The binder covered a surface of a clostridial polysaccharide deacetylase that is formed mostly by loops and combines exposed aromatic and aliphatic side chains with several charged ones. All structures and binding outcomes described here were computed by modelling, and none was measured.

Target sequence: MVGKEASVPELFSGPEIRSKSLSGAGKVALTFDDGPDPIYTPRILEILRSYKVQATFFVLSTKAKRYPEIIEAILRDGHHLASHGLRHQPQLTLTREGTFWEMRKAVEILKETTGQAPRYYRPPWGLVNRWTVEAARQLQMEVVRWSCDSRDWVLGIRPQYIIRRVLTCRYLEGGIVLCHDGSFVPHRPRALLTALPVIISELRHRGWRLVGLPMLFFPEPYASLSSSE

Starting binder sequence: MNEEELLSVFLAIEKSFKKAAKKFEETGDVTKKDLKKIAKEGKKLVDENDIDDEYKELLKDVVDYFYHYVVGKYGIK

The predicted pose of the binder on its target:
């Protein structure tokens, strides 16, 4: 909260950035950033399919345009698509015009590729500027972070550490788990592929339902959506 | 917290790792130890600035990401 030292500028502390859901009792959302990737995304889809799990993919629009067949596979398997911007550029480095352009362009590409506008935006690096939330609102998107970082992006991480990070996270109820099906490094982490079946199995054993973001935030078809969000 | 400070710290971190990457491309004379020192200095910079604790944690993850990105991209030992 606002401390004795200095007030945090309201720009960074608004309630319009979602890291978990207060209406998500008994539910957890698995989310995947930085895809689609021609190798990792299909393998993650295979795992999710075999466990009949729905998830949410925050895609980079430049990659979505390059791999439309993988985007189609994500949608065919019943997962939700969301925006991760164009190419992982941090919002902090953008002007006002740049922020609106970058986010609008990312949405336009996804609409051209999928026929539908995304409803969720995750800022690259989790970092926003003073225009990010307003730009998302104008594009009818909610800004989303996470409550549990799997750290699957760490070079050389072993599957058991990913598993431990997720399964011991204090914020799993209504929580949003950050994973990655893509990356910017030429090597791609293999540890998530090993960890993910265990994570899914153990979360279900503990009684958690694994859902997409719409179900996490709006468990009824529409009623809780009442424009306040 | 001041967005100007947040941006300044982010850019300083990015610049430090880009410089090391460039040096490695040109000379091969950059080690994991060098990059760990850059990462440690980057995290110290984050802590020394007037940044909200939540954003300090995000920036420290950015430092770790840049470290792993450079090590992984170039196979640095």
């Amino acid at each position: 909260m606002v401390g004795k030292e200095a007030s945090v500028p309201e720009l960074f502390s608004g309630p319009e950035i979602r890291s978990k859901s207060l209406s998500g009792a008994g539910k957890v959302a698995l989310t995947f950033d930085d895809g689609p990737d021609p190798i990792y995304t299909p393998r993650i889809l295979e795992i999710l399919r075999s466990y009949k799990v729905q998830a949410t993919f925050f895609v980079l629009s430049t990659k979505a345009k390059r791999y439309p067949e993988i985007i189609e596979a994500i949608l065919r398997d019943g997962h939700h698509l969301a925006s991760h911007g164009l190419r992982h550029q941090p919002q902090l480095t953008l002007t006002r015009e740049g922020t609106f352009w970058e986010m609008r362009k990312a949405v336009e590409i996804l609409k051209e590729t999928t026929g539908q506008a995304p409803r969720y935006y995750r800022p690259p690096w989790g970092l926003v500027n003073r225009w990010t939330v307003e730009a998302a609102r104008q594009l009818q998107m909610e800004v989303v972070r996470w409550s549990c970082d799997s750290r699957d992006w760490v070079l050389g991480i072993r599957p058991q550490y990913i598993i431990r990070r997720v399964l011991t996270c204090r914020y799993l109820e209504g929580g949003i788990v950050l994973c990655h099906d893509g990356s910017f490094v030429p090597h791609r982490p293999r540890a998530l592929l090993t960890a993910l079946p265990v994570i899914i199995s153990e979360l279900r054993h503990r009684g958690w339902r694994l859902v997409g973001l719409p179900m996490l935030f709006f468990p009824e078809p529409y009623a809780s959506l009442s424009s306040s969000e | 917290m001041n967005e100007e400070e947040l941006l300044s710290v982010f850019l300083a971190i990015e610049k430090s790792f880009k410089k090391a990457a460039k040096k490695f491309e040109e000379t091969g004379d950059v080690t994991k130890k060098d990059l760990k020192k850059i990462a440690k200095e980057g995290k110290k910079l984050v802590d020394e600035n007037d940044i909200d604790d939540e954003y300090k944690e995000l920036l420290k993850d950015v430092v770790d990401y840049f470290y792993h990105y450079v090590v992984g991209k170039y196979g640095i030992k």

Helix 1 of the binder lay against target P90, L92 and T93 and reached R130. Helix 3 ran from target R145 and L127, past W125 and W153, to L155, F184 and V185. Each step modified the baseline, meaning the best design up to that point.

## Step 1: D61N

The substitution D61N, in helix 3, increased predicted affinity. The aspartate had formed a salt bridge with target R151 and rested against W153, but it also lay near the negatively charged target D149. Asparagine made only a hydrogen bond to R151, so relief of the charge repulsion probably outweighed the lost contacts. D61N entered the baseline.

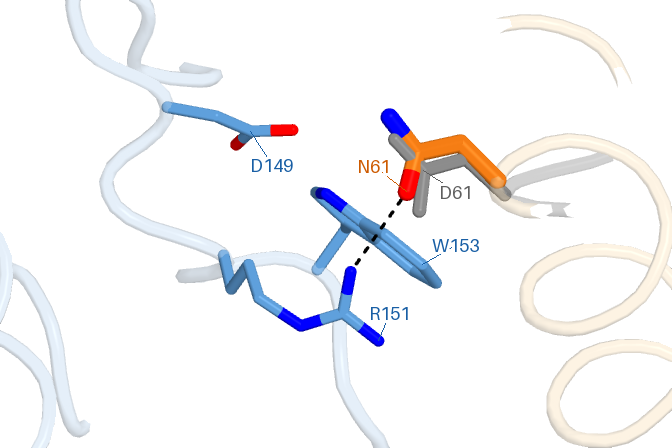
D61N, with the old side chain in gray, the new one in orange, and target D149, R151 and W153 in blue. These views use one predicted model apiece and draw its polar contacts as dashes; a bond that most other predictions lack is treated as absent in the text.

## Step 2: L58F/D64E/G72M

With L58F/D64E/G72M, all in helix 3, computed binding went down sharply. Binder L58 had fitted against target G126, L127 and W146, D64 had paired with target R151, and G72 had grazed target L155 and V185. The variant could not be placed reliably, so crowding by the larger side chains was only a possible cause. It was discarded.

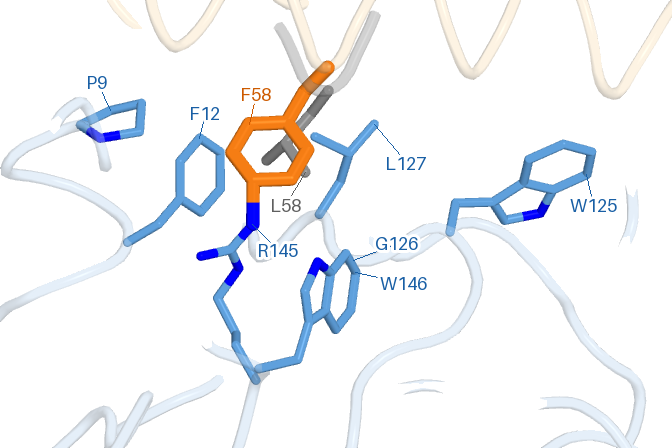
L58F amid target G126, L127, R145 and W146.

## Step 3: D64W

Predicted affinity decreased with D64W. Tryptophan still lay against target W153 but could not form the salt bridge to R151, and binder N61 also lost its hydrogen bond to that arginine. New contacts from binder H68 to target W153 and the L155 backbone apparently did not compensate, and D64 was retained.

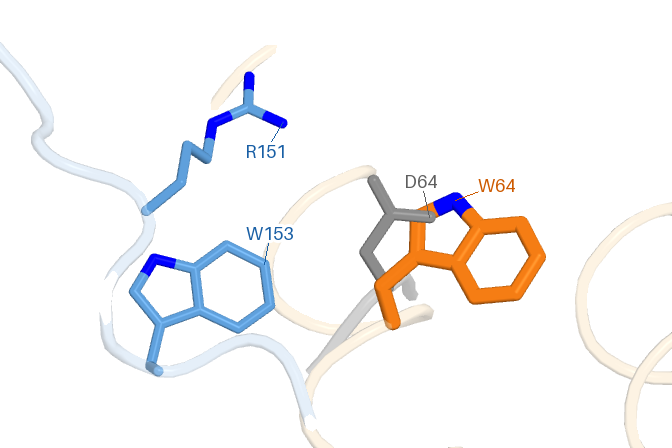
D64W beside target R151 and W153.

## Step 4: Y69R

Y69R left computed binding essentially unchanged. The tyrosine, late in helix 3, had leaned on the hydrophobic target residues F184 and V185, which arginine only brushed. This packing therefore seemed to contribute little, although the baseline kept Y69.

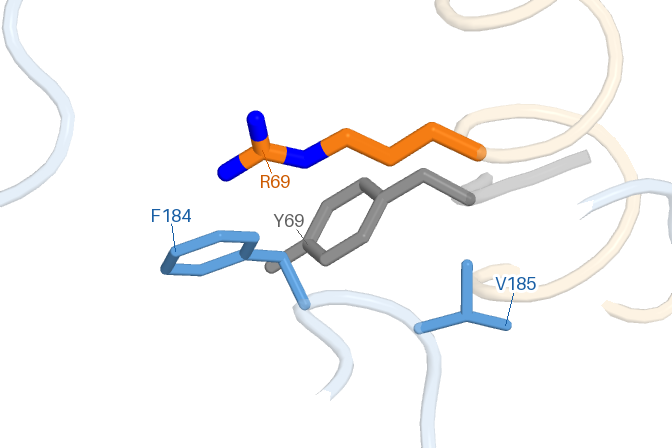
Y69R next to target F184 and V185.

## Step 5: Y65F

Predicted affinity held steady after Y65F, in helix 3. Phenylalanine preserved the contacts with target W125 and W153 and added one with F184, suggesting that the tyrosine hydroxyl was dispensable among these aromatic rings. The substitution was not adopted.

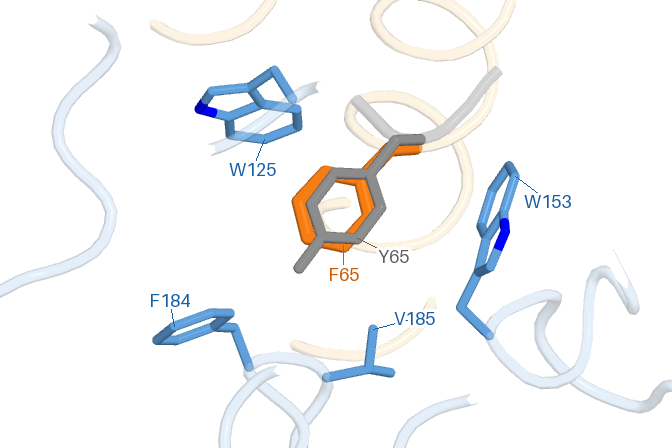
Y65F with target W125, W153, F184 and V185.

## Step 6: N61H

Computed binding went down with N61H. The hydrogen bond from asparagine to target R151 disappeared, and histidine made only marginal contact with target D149 and W153. Its bulkier ring may have been unable to present an acceptor to the arginine. N61 stayed in place.

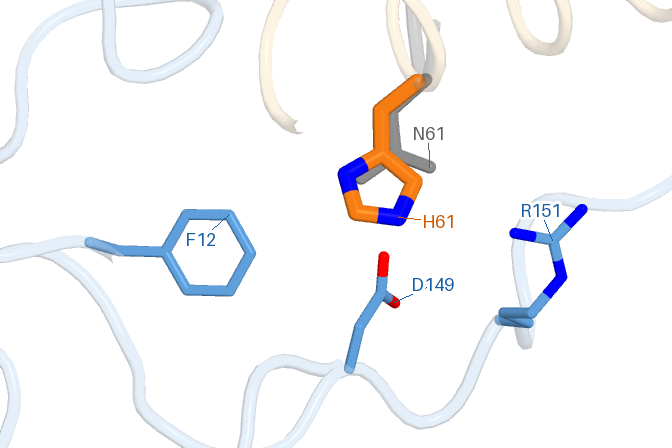
N61H near target D149 and R151.

## Step 7: H68R

H68R, in helix 3, caused a large decrease in predicted affinity. Histidine had rested on target V154 and L155. Arginine gave up V154, hydrogen-bonded to the backbone of target W153, and touched W153, L155, V185 and H187. These broader contacts did not explain the loss, and the baseline kept H68.

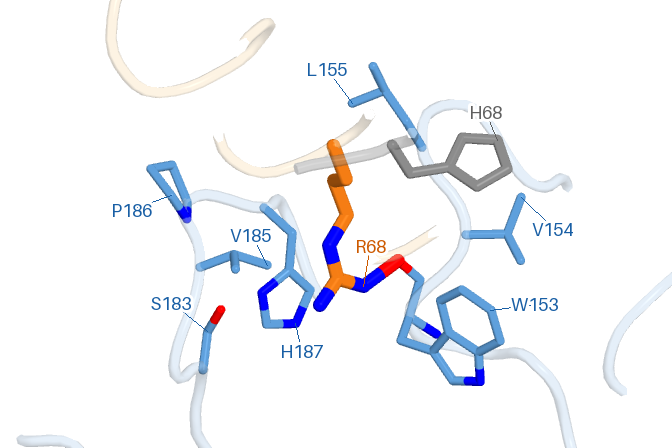
H68R among target W153, V154, L155, V185 and H187.

## Step 8: L6I/F10N/Y65P

The combination L6I/F10N/Y65P sent computed binding down steeply, and no dependable complex emerged. In helix 1, L6 had contacted target L92, while F10 had covered target P90, L92, T93 and L127, a largely nonpolar patch that seems ill suited to asparagine. Proline removed the ring facing target W125 and W153 and may have distorted helix 3. The effects could not be separated, and the set was rejected.

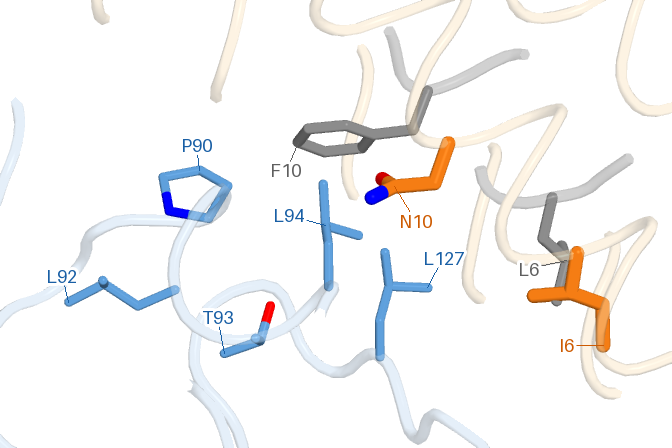
F10N and L6I opposite target P90, L92, T93 and L127.

## Step 9: F66L

F66L made no appreciable difference to predicted affinity. Phenylalanine in helix 3 had pressed against target W125, whereas the smaller leucine scarcely reached it. Binder V62 and Y65 also contacted that tryptophan in the baseline, perhaps making the ring redundant. F66L was not carried forward.

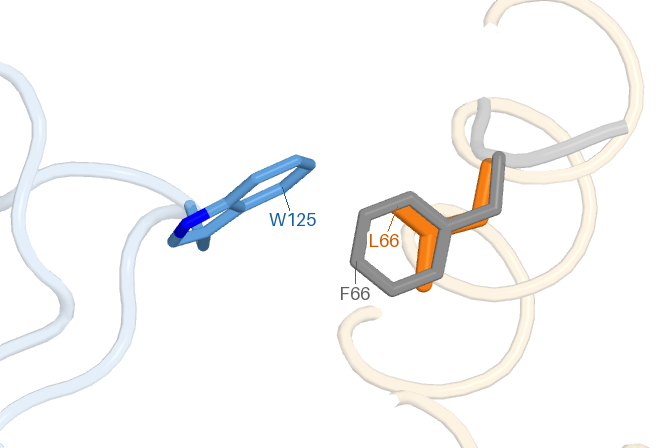
F66L alongside target W125.

## Step 10: E3D/L6V/Y65P

After E3D/L6V/Y65P, predicted affinity decreased greatly, and the binder's position became uncertain. E3, in helix 1, had touched target L92 and N129 and held R130 through a salt bridge and a hydrogen bond to its backbone. Shortening E3 and L6 might have withdrawn them from these partners. Proline, which lacks the amide hydrogen needed within a helix, was again a suspect, though not an isolated one. The baseline stood.

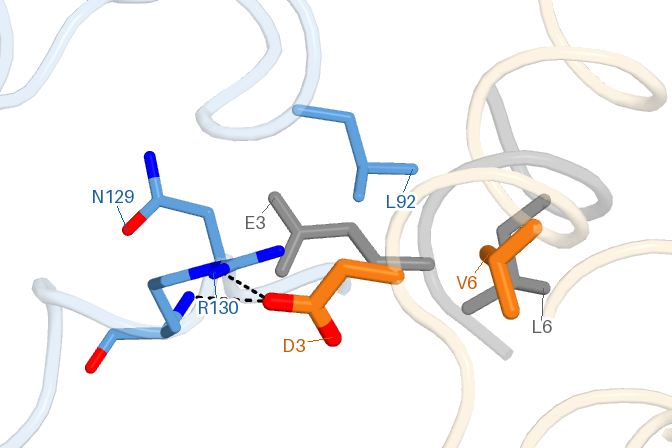
E3D and L6V facing target L92, N129 and R130.

## Step 11: E4Q/L58S/G72L

Computed binding went down for E4Q/L58S/G72L. Binder position 4 had no persistent contact in either form, and L72 settled against target L155. S58 still touched target L127 but traded packing with G126 and W146 for hydrogen bonds to R145 and the W125 backbone.

Elsewhere, binder E54 gained a backbone hydrogen bond to target R145, but binder L7 left target T93, binder Y55 lost its contact with target L127 and its hydrogen bond to R145, and binder E57 approached the like charge of target D149. Reduced nonpolar packing and added repulsion could both have contributed. None of the substitutions was kept.

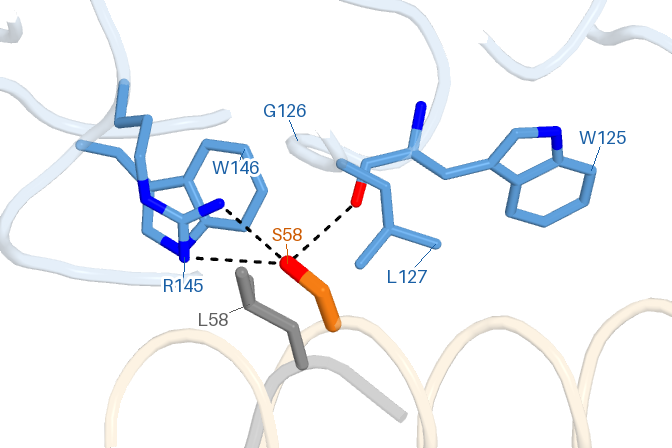
L58S with target W125, G126, L127, R145 and W146.

## Step 12: L6V/L7I/Y65I

L6V/L7I/Y65I decreased predicted affinity. Binder V6 kept target L92 and added F12, I7 kept target L92 but lost T93, and I65 still met target W125 and W153. Binder E3 and Y55 also gained contact with target F12, and H68 bonded to the target L155 backbone. The β-branched replacements may have suited the helices less well, or the aromatic ring may have been missed, but the contacts gave no clear answer. The variant was dropped.

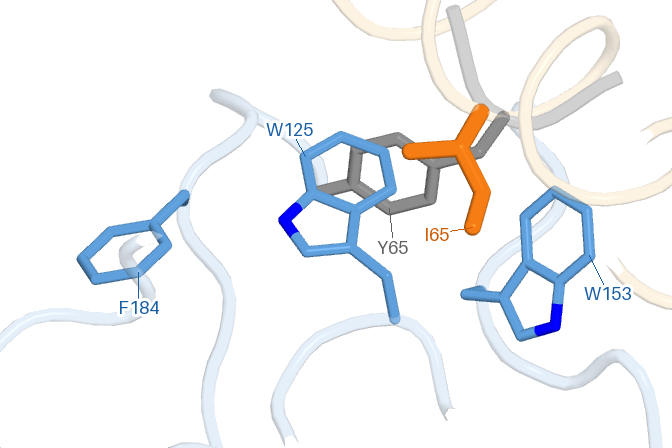
Y65I near target W125, W153 and F184.

## Step 13: L58M/Y65F/F66Y

With L58M/Y65F/F66Y, computed binding went down. Binder M58 retained target G126 and L127 but exchanged W146 for R145, and Y66 only skimmed target W125. Binder F65 added target F184 and V185, while Y69 gained target P186. Because Y65F alone had been neutral, the cost probably arose from L58M, F66Y or the combination. The baseline was unchanged.

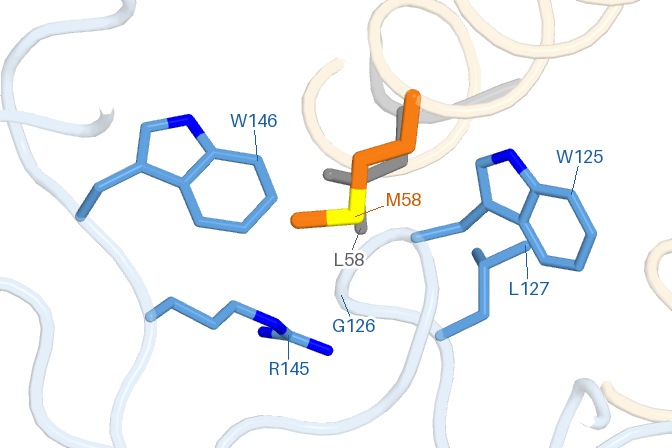
L58M beside target G126, L127, R145 and W146.

## Step 14: L6F/E54D/Y69F

For L6F/E54D/Y69F, predicted affinity decreased markedly, leaving no trustworthy arrangement to inspect. Phenylalanine may have been too bulky where binder L6 met target L92, and aspartate may have been too short for the salt bridge from binder E54 to target R145. Position 69, facing target F184 and V185, had tolerated arginine and seemed a less likely cause. The set was not retained.

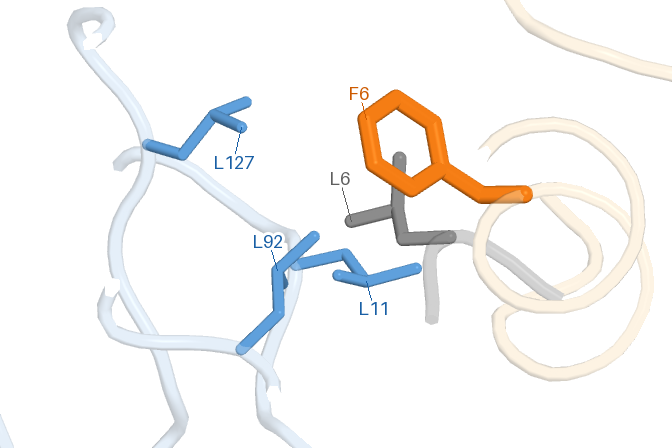
L6F next to target L11, L92 and L127.

## Step 15: F10Y/E54V/Y55N

Computed binding went up with F10Y/E54V/Y55N. Binder Y10 covered target P90, L92, T93 and L127, as phenylalanine had. Early in helix 3, V54 gave up the salt bridge to target R145, and N55 gave up the tyrosine's packing against target L127 and R145 and its hydrogen bond to the latter, leaving only glancing contacts. These changes did not account for the gain, which could not be assigned to any single substitution. All three joined the baseline.

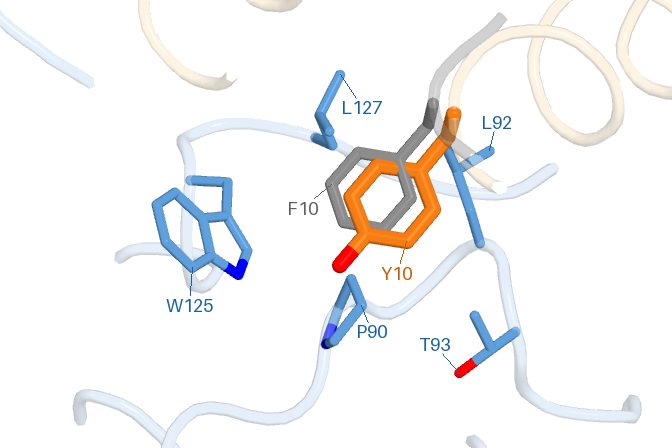
F10Y against target P90, L92, T93 and L127.

## The resulting interface

The best design carried F10Y/E54V/Y55N/D61N. Its interface was modelled with confidence, and its predicted affinity was far higher than that of the starting binder.

Final binder sequence: MNEEELLSVYLAIEKSFKKAAKKFEETGDVTKKDLKKIAKEGKKLVDENDIDDVNKELLKNVVDYFYHYVVGKYGIK

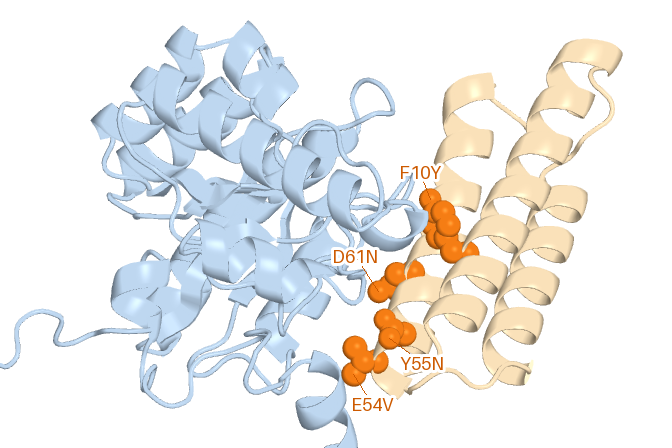
The whole final complex, with the target in pale blue, the binder in pale orange, and side chains that differ from the start as orange spheres.

The predictions favored a hydrophobic binder face with polar partners for target R130 and R151. On helix 1, this meant E3 against target R130, leucines at 6 and 7 against target L92, and an aromatic residue at 10 over target P90, T93 and L127. On helix 3, it meant leucine at 58 against target G126, L127 and W146, and tyrosine or phenylalanine at 65 against target W125 and W153. Most of these preferences were inferred from combined substitutions, and the nonpolar contacts of binder L59, V62 and V71 went untested.

Single substitutions gave the clearest evidence, favoring a neutral asparagine at 61 and an aspartate at 64, both engaging target R151, and histidine over arginine at 68. Binder positions 66 and 69 tolerated the single changes tried, and the bonds from positions 54 and 55 to target R145 appeared dispensable. The predictions disfavored negative charge near target D149 and loss of the bonds to R151, along with designs that replaced binder L6 or L58 or placed proline within helix 3.